The target is the FAD-binding FR-type domain of probable respiratory burst oxidase homolog protein I from Arabidopsis thaliana.

Target sequence: SRLYTVEICKVVIYPGNVVVLRMSKPTSFDYKSGQYVFVQCPSVSKFEWHPFSITSSPGDDYLSIHIRQRGDWTEGIKKAFSVVCHAPEAGKSGLLRADVPNQRSFPELLIDGPYGAPAQD

Starting nanobody, numbered sequentially along the chain: QVQLVESGGGLVQAGGSLRLSCAASGFTSSDYAFAWFRRAPGKEREFVAAIQWSGGRTFYTDSVKGRFTISRDHAKNTVSLQMNSLRPEDTAVYYCATQDRGKSKTYWGQGTRVTVSA

Structure prediction before any mutation:
Amino acid sequence: SRLYTVEICKVVIYPGNVVVLRMSKPTSFDYKSGQYVFVQCPSVSKFEWHPFSITSSPGDDYLSIHIRQRGDWTEGIKKAFSVVCHAPEAGKSGLLRADVPNQRSFPELLIDGPYGAPAQD
Amino acid sequence: QVQLVESGGGLVQAGGSLRLSCAASGFTSSDYAFAWFRRAPGKEREFVAAIQWSGGRTFYTDSVKGRFTISRDHAKNTVSLQMNSLRPEDTAVYYCATQDRGKSKTYWGQGTRVTVSA
């Protein structure tokens, strides 16, 4: 496994307290369905890493994860990414979105992985 | 089973230096991150500095940047915090902490007291 700094491409925050992050896939990052990554967000905690299943397909040119609010760290994630999202009216559905931001406006993410057994074929 | 033991705290004059050490045992992978936190009297615990064990990447809270240096020694299983240009507001109990990225649990040491006199 390796440590990667990733570029966030899209953020969606659902009313059910789920943050969906879509990020650029590093060129050397290779994974199978069912694997997961550890995620650090230095603006939230320069210390904590938390695991999340990779929700994109291995053939996609991006990576995605779904982060459900469970405690202080995930609340911090929601807060950090909410400040870079457009107002709900811009999203039409009441969802907070940030589709095409310049990378400097998004909180930095680090990922470590992939980990876990691949999904059964 | 993870154990963390801090040492190196004490009394020092403002402008002085102190080196804290955290001896770590019982962890089974290279995926740990280590950090120093501190708690001043009447305040909540706050993040000070962190280092990733394998890659060595470091992070610092703004108030200590340029004054504190976190480092690790793989041979001794220690994490250190070199504290220079100390100020009275650095007075606190300093705690070593670690998290195994494979298990999400955070382990804490007992703390070491640092007092910076004016």

Every structure and binding effect described here is computed, not measured.

The first variant, S104I, is predicted to bind worse than the starting nanobody. S104 in CDR3 only grazes target P51, and with isoleucine there the complex cannot be modelled reliably. A branched, nonpolar side chain may fit this spot less well than a small polar one, though such a faint contact explains little. The starting design remains the parent sequence, meaning the best so far and the base for the next variant.

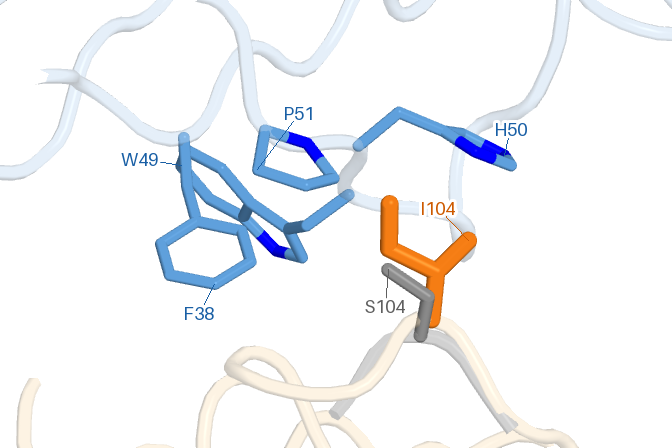
S104I laid onto the parent's pose near target F38, W49 and P51, with the old side chain gray, the new one orange and target residues blue. Throughout, dashed lines are the polar contacts of just the one model drawn; the text follows the consensus of the predictions, so the two can differ.

R101G is also predicted to weaken binding. In CDR3, R101 lies against target F38 and W49 and forms a salt bridge with target D112. Glycine offers neither a long side chain to cover those rings nor a charge to pair with the acid, which probably explains why the variant has no dependable placement on the target.

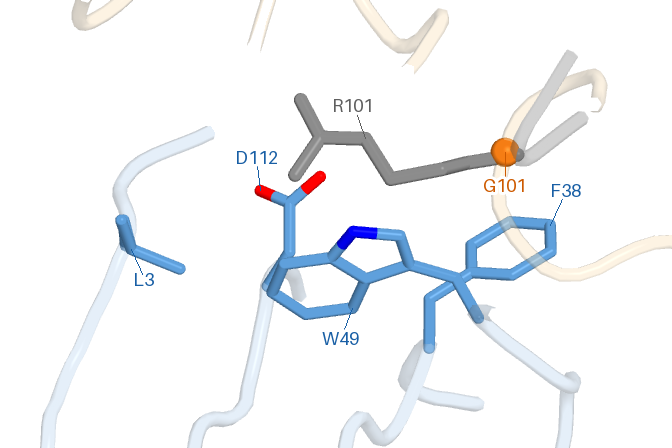
R101G overlaid on the parent's pose, with target F38, W49 and D112.

For F34W+A97F, the predicted effect is strongly negative. F34 in CDR1 and A97 in CDR3 each make marginal contact with target F47, and enlarging both leaves the binding geometry uncertain. Crowding near that ring or within the nanobody is plausible, but the two substitutions cannot be judged separately.

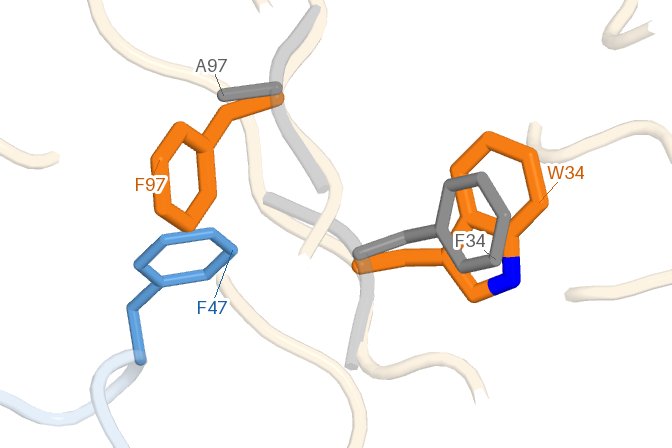
F34W+A97F superimposed on the parent's pose beside target F47.

D31K is predicted to strengthen binding. The CDR1 aspartate has no consistent partner, whereas lysine forms a salt bridge with target D112 and a hydrogen bond to target Y115. CDR2 engages further too, with Q52 and W53 meeting target L3 and W53 also reaching target D112. Replacing a negative charge with a positive one near a target acid likely helps the loops settle closer. This variant becomes the parent sequence.

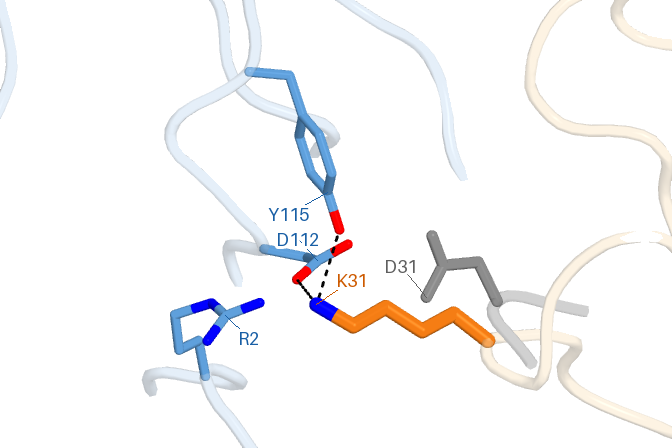
D31K with target R2, D112 and Y115.

Q99E scores far below its parent. Q99 in CDR3 rests against target F47 and E48 and hydrogen-bonds to the backbone of target W49, while the glutamate variant yields no trustworthy complex. The two side chains have almost the same shape, so chemistry is the likely cause: glutamate lacks the amide's hydrogen-bond donor and would put a negative charge beside target E48.

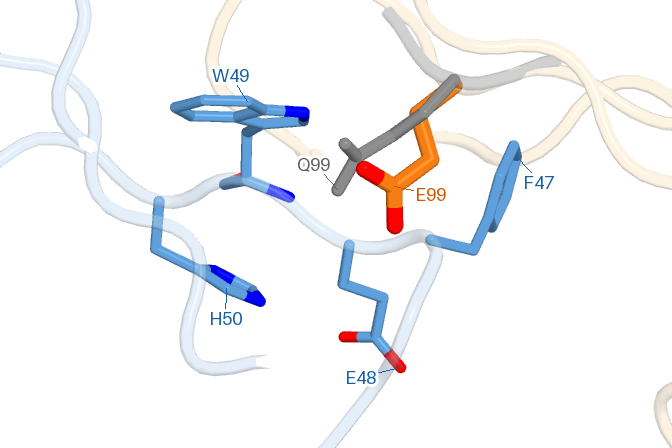
Q99E placed on the parent's pose among target F47, E48, W49 and H50.

The predicted effect of A33S+D100R is positive. In CDR1, A33 only brushes target F47 and W49, while serine sits firmly against that phenylalanine. Position 100 in CDR3 has no lasting target contact as either residue, so any contribution may come through loop shape or overall charge. Binder R101 gains close contact with target D112 and a hydrogen bond to target Y115, as binder K31 loses its own bond to that tyrosine. Binder Q52 and Q99 also let go of target L3 and E48, respectively. Neither substitution can be credited alone, and both are carried forward.

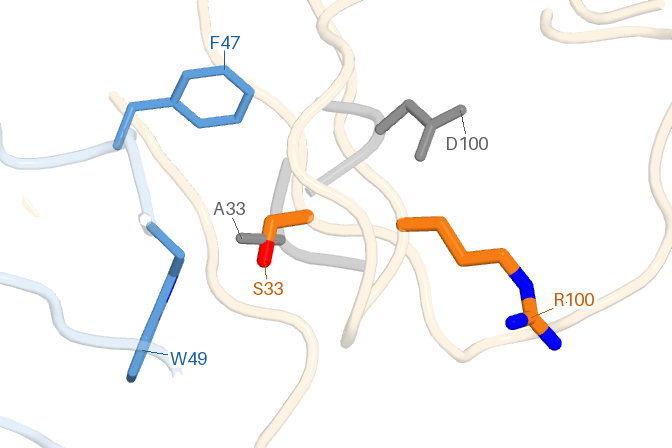
A33S+D100R with target F47 and W49.

With G102R, the nanobody is predicted to bind much worse. G102 in CDR3 skims target F38, D112 and Y115, and arginine makes fuller contact with both aromatic rings, so the contacts do not account for the drop. Glycine may allow a backbone turn or a close approach that a large residue hinders.

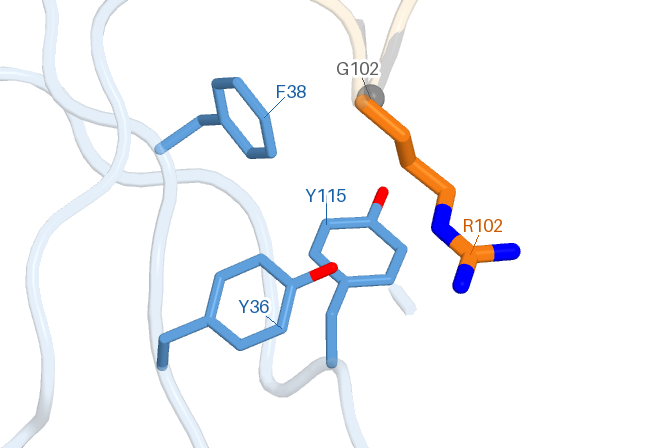
G102R beside target Y36, F38 and Y115.

Q99K is predicted to weaken binding sharply. Lysine lies along target F47 and E48, but the hydrogen bond to the target W49 backbone disappears, as does the contact between binder W53 and target L3. Since both charges fare badly at position 99, repulsion from target E48 is unlikely to be the whole story. A need for the neutral amide and its backbone bond fits both results.

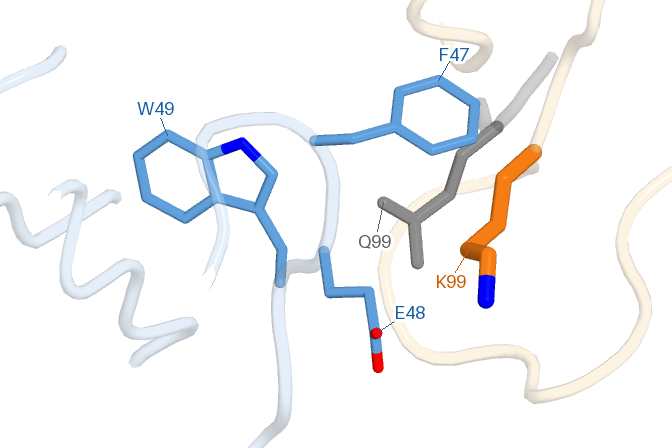
Q99K with target F47, E48 and W49.

T106L scores above the parent sequence. At this stage T106 in CDR3 hardly reaches target F47, whereas leucine makes solid contact with both it and target E48. The longer, nonpolar side chain probably helps bury an aromatic ring that the nanobody already partly surrounds. L106 is kept in the new parent sequence.

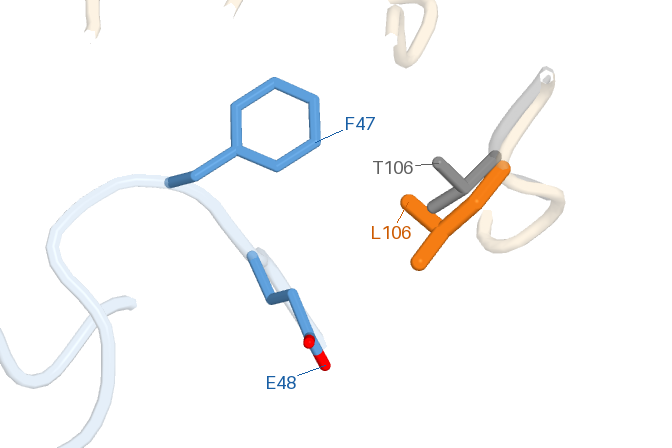
T106L next to target F47 and E48.

Repeated in this background, Q99E again has a strongly negative predicted effect. Glutamine now contacts target F47 and W49 while keeping its bond to the W49 backbone, and with glutamate the docking is once more unresolved. The substitutions gained in between apparently cannot make up for losing the amide.

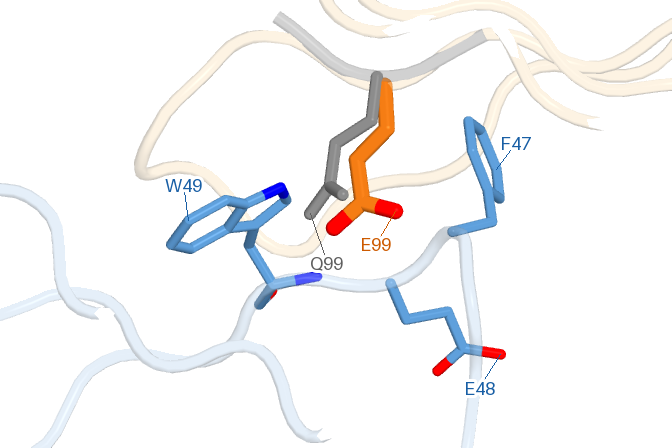
Q99E overlaid on the parent's pose at target F47, E48 and W49.

The double variant G102R+K103E is predicted to bind worse. Arginine leans on target Y115, replacing glycine's light contacts with target F38, D112 and Y115. Its CDR3 neighbor at position 103 stays at the fringe of target F38 as either lysine or glutamate. These contacts offer no clear cause, and neither substitution is kept.

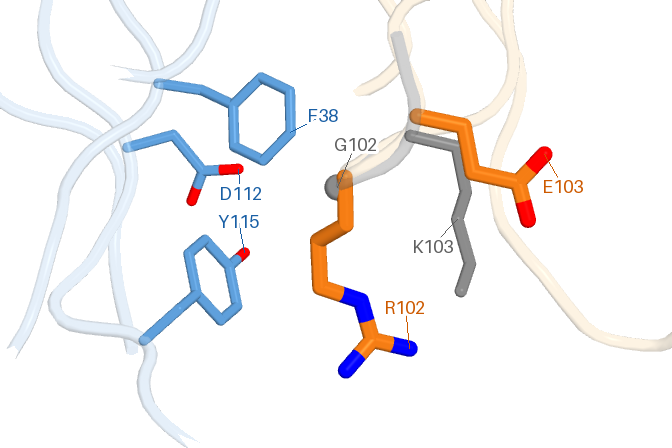
G102R+K103E with target F38, D112 and Y115.

G102R alone scores far below the same parent sequence. Arginine again settles against target Y115, so the cost may lie in loop geometry, as suggested earlier. The milder loss of the double variant implies that K103E softens the penalty, perhaps by offsetting the added positive charge. That does not show whether K103E would help with glycine still in place.

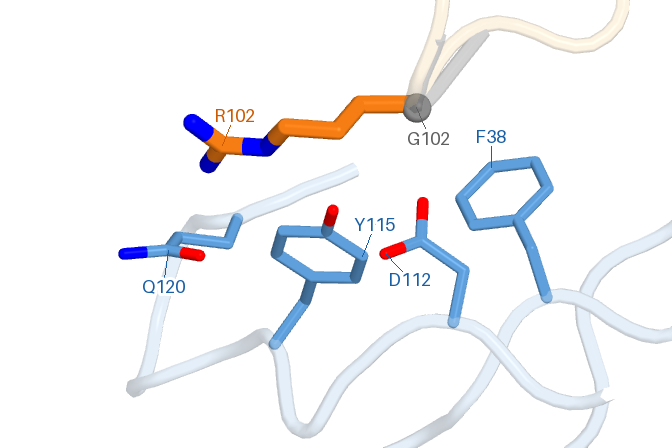
G102R among target F38, D112, Y115 and Q120.

A50D+G102M is predicted to weaken binding greatly. Position 50 in CDR2 still touches target F47, but now presents a carboxylate to the nonpolar ring, while methionine at 102 covers target F38 and Y115. Binder Q52 switches its hydrogen bond from target Q40 to target W49, and binder W53 and S54 both lose target L3. Burying a charge, replacing the glycine, or both could be responsible.

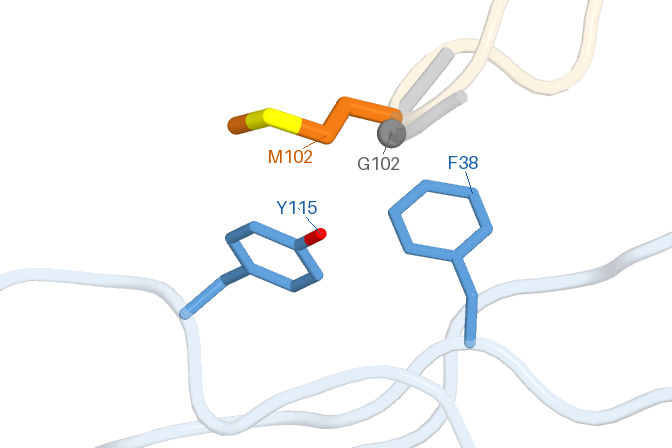
G102M beside target F38 and Y115.

For A97Q+R101L, the predicted effect is large and negative. In the parent, A97 sits against target F47, and R101 makes a close salt bridge with target D112 and a hydrogen bond to target Y115. The variant finds no convincing binding mode. Leucine cannot supply those polar interactions, and glutamine may be too large for position 97, though the share of each is unknown.

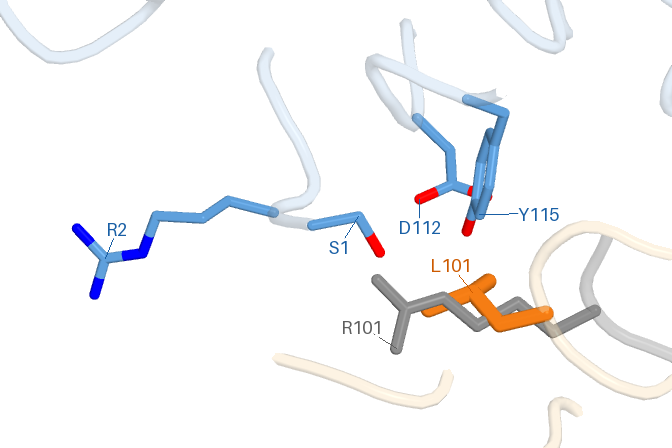
R101L with target S1, R2, D112 and Y115.

T98Y scores about level with the parent sequence, which stays unchanged. Threonine and tyrosine alike make only glancing contact with target F47. This CDR3 side chain probably points away from the interface, which would explain why so much extra bulk makes so little difference.

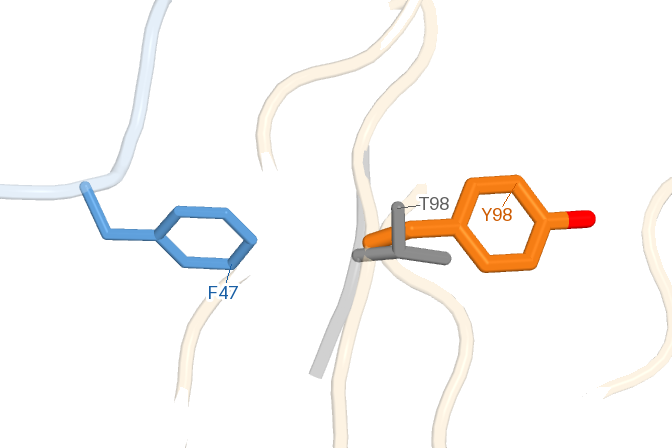
T98Y near target F47.

A50Q is predicted to bind far worse. Glutamine keeps alanine's contact with target F47 and adds a hydrogen bond to the backbone of target K46. However, binder Q52 loses its hydrogen bond to target Q40, binder R57 its salt bridge with target E108, and binder F59 its contact with target P42. The larger residue seems to displace CDR2, in line with the disruption in the variant containing A50D. A new hydrogen bond is a poor trade if it dislodges the neighbors.

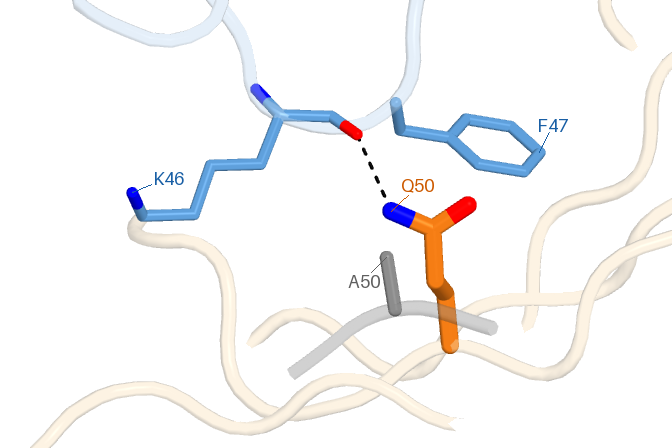
A50Q with target K46 and F47.

The best design overall carries D31K+A33S+D100R+T106L. It is predicted to bind far better than the starting nanobody, with moderate confidence in the modelled interface.

Final sequence: QVQLVESGGGLVQAGGSLRLSCAASGFTSSKYSFAWFRRAPGKEREFVAAIQWSGGRTFYTDSVKGRFTISRDHAKNTVSLQMNSLRPEDTAVYYCATQRRGKSKLYWGQGTRVTVSA

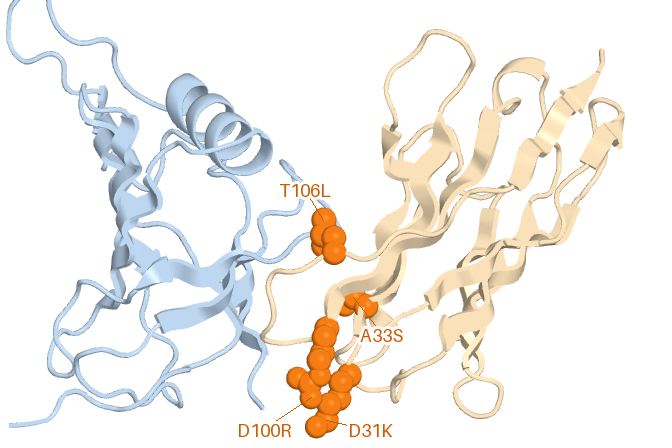
The whole final complex, with the target pale blue, the binder pale orange and the side chains that differ from the start as orange spheres.

Above all, the predictions favor a snug, uncharged pocket around target F47. Binder S33, A35, A50 and A97 line it with small side chains, while F37 and L106 supply larger hydrophobic surfaces. Binder position 99 does best as glutamine, which touches the same ring and hydrogen-bonds to the target W49 backbone.

Near target D112 and Y115, they favor positive charge, with binder R101 providing the salt bridge and hydrogen bond. Lysine is also preferred to aspartate at binder position 31, although its salt bridge is not among the final model's steady contacts. CDR2 extends the interface with polar partners, Q52 for target Q40 and R57 for target E108, and with aromatic ones, W53 against target L3, W49 and D112 and F59 against target P42 and K46. The nanobody's own framework F47 also meets target K46.

The predictions argue against a charge at binder position 99, removal of R101, isoleucine at 104, and large side chains in place of A50 or G102. Bulk at 97 also looks risky, though that evidence comes only from paired substitutions. On this target, the models favor keeping the tight positions small and adding hydrophobic reach where there appears to be room, as at binder position 106.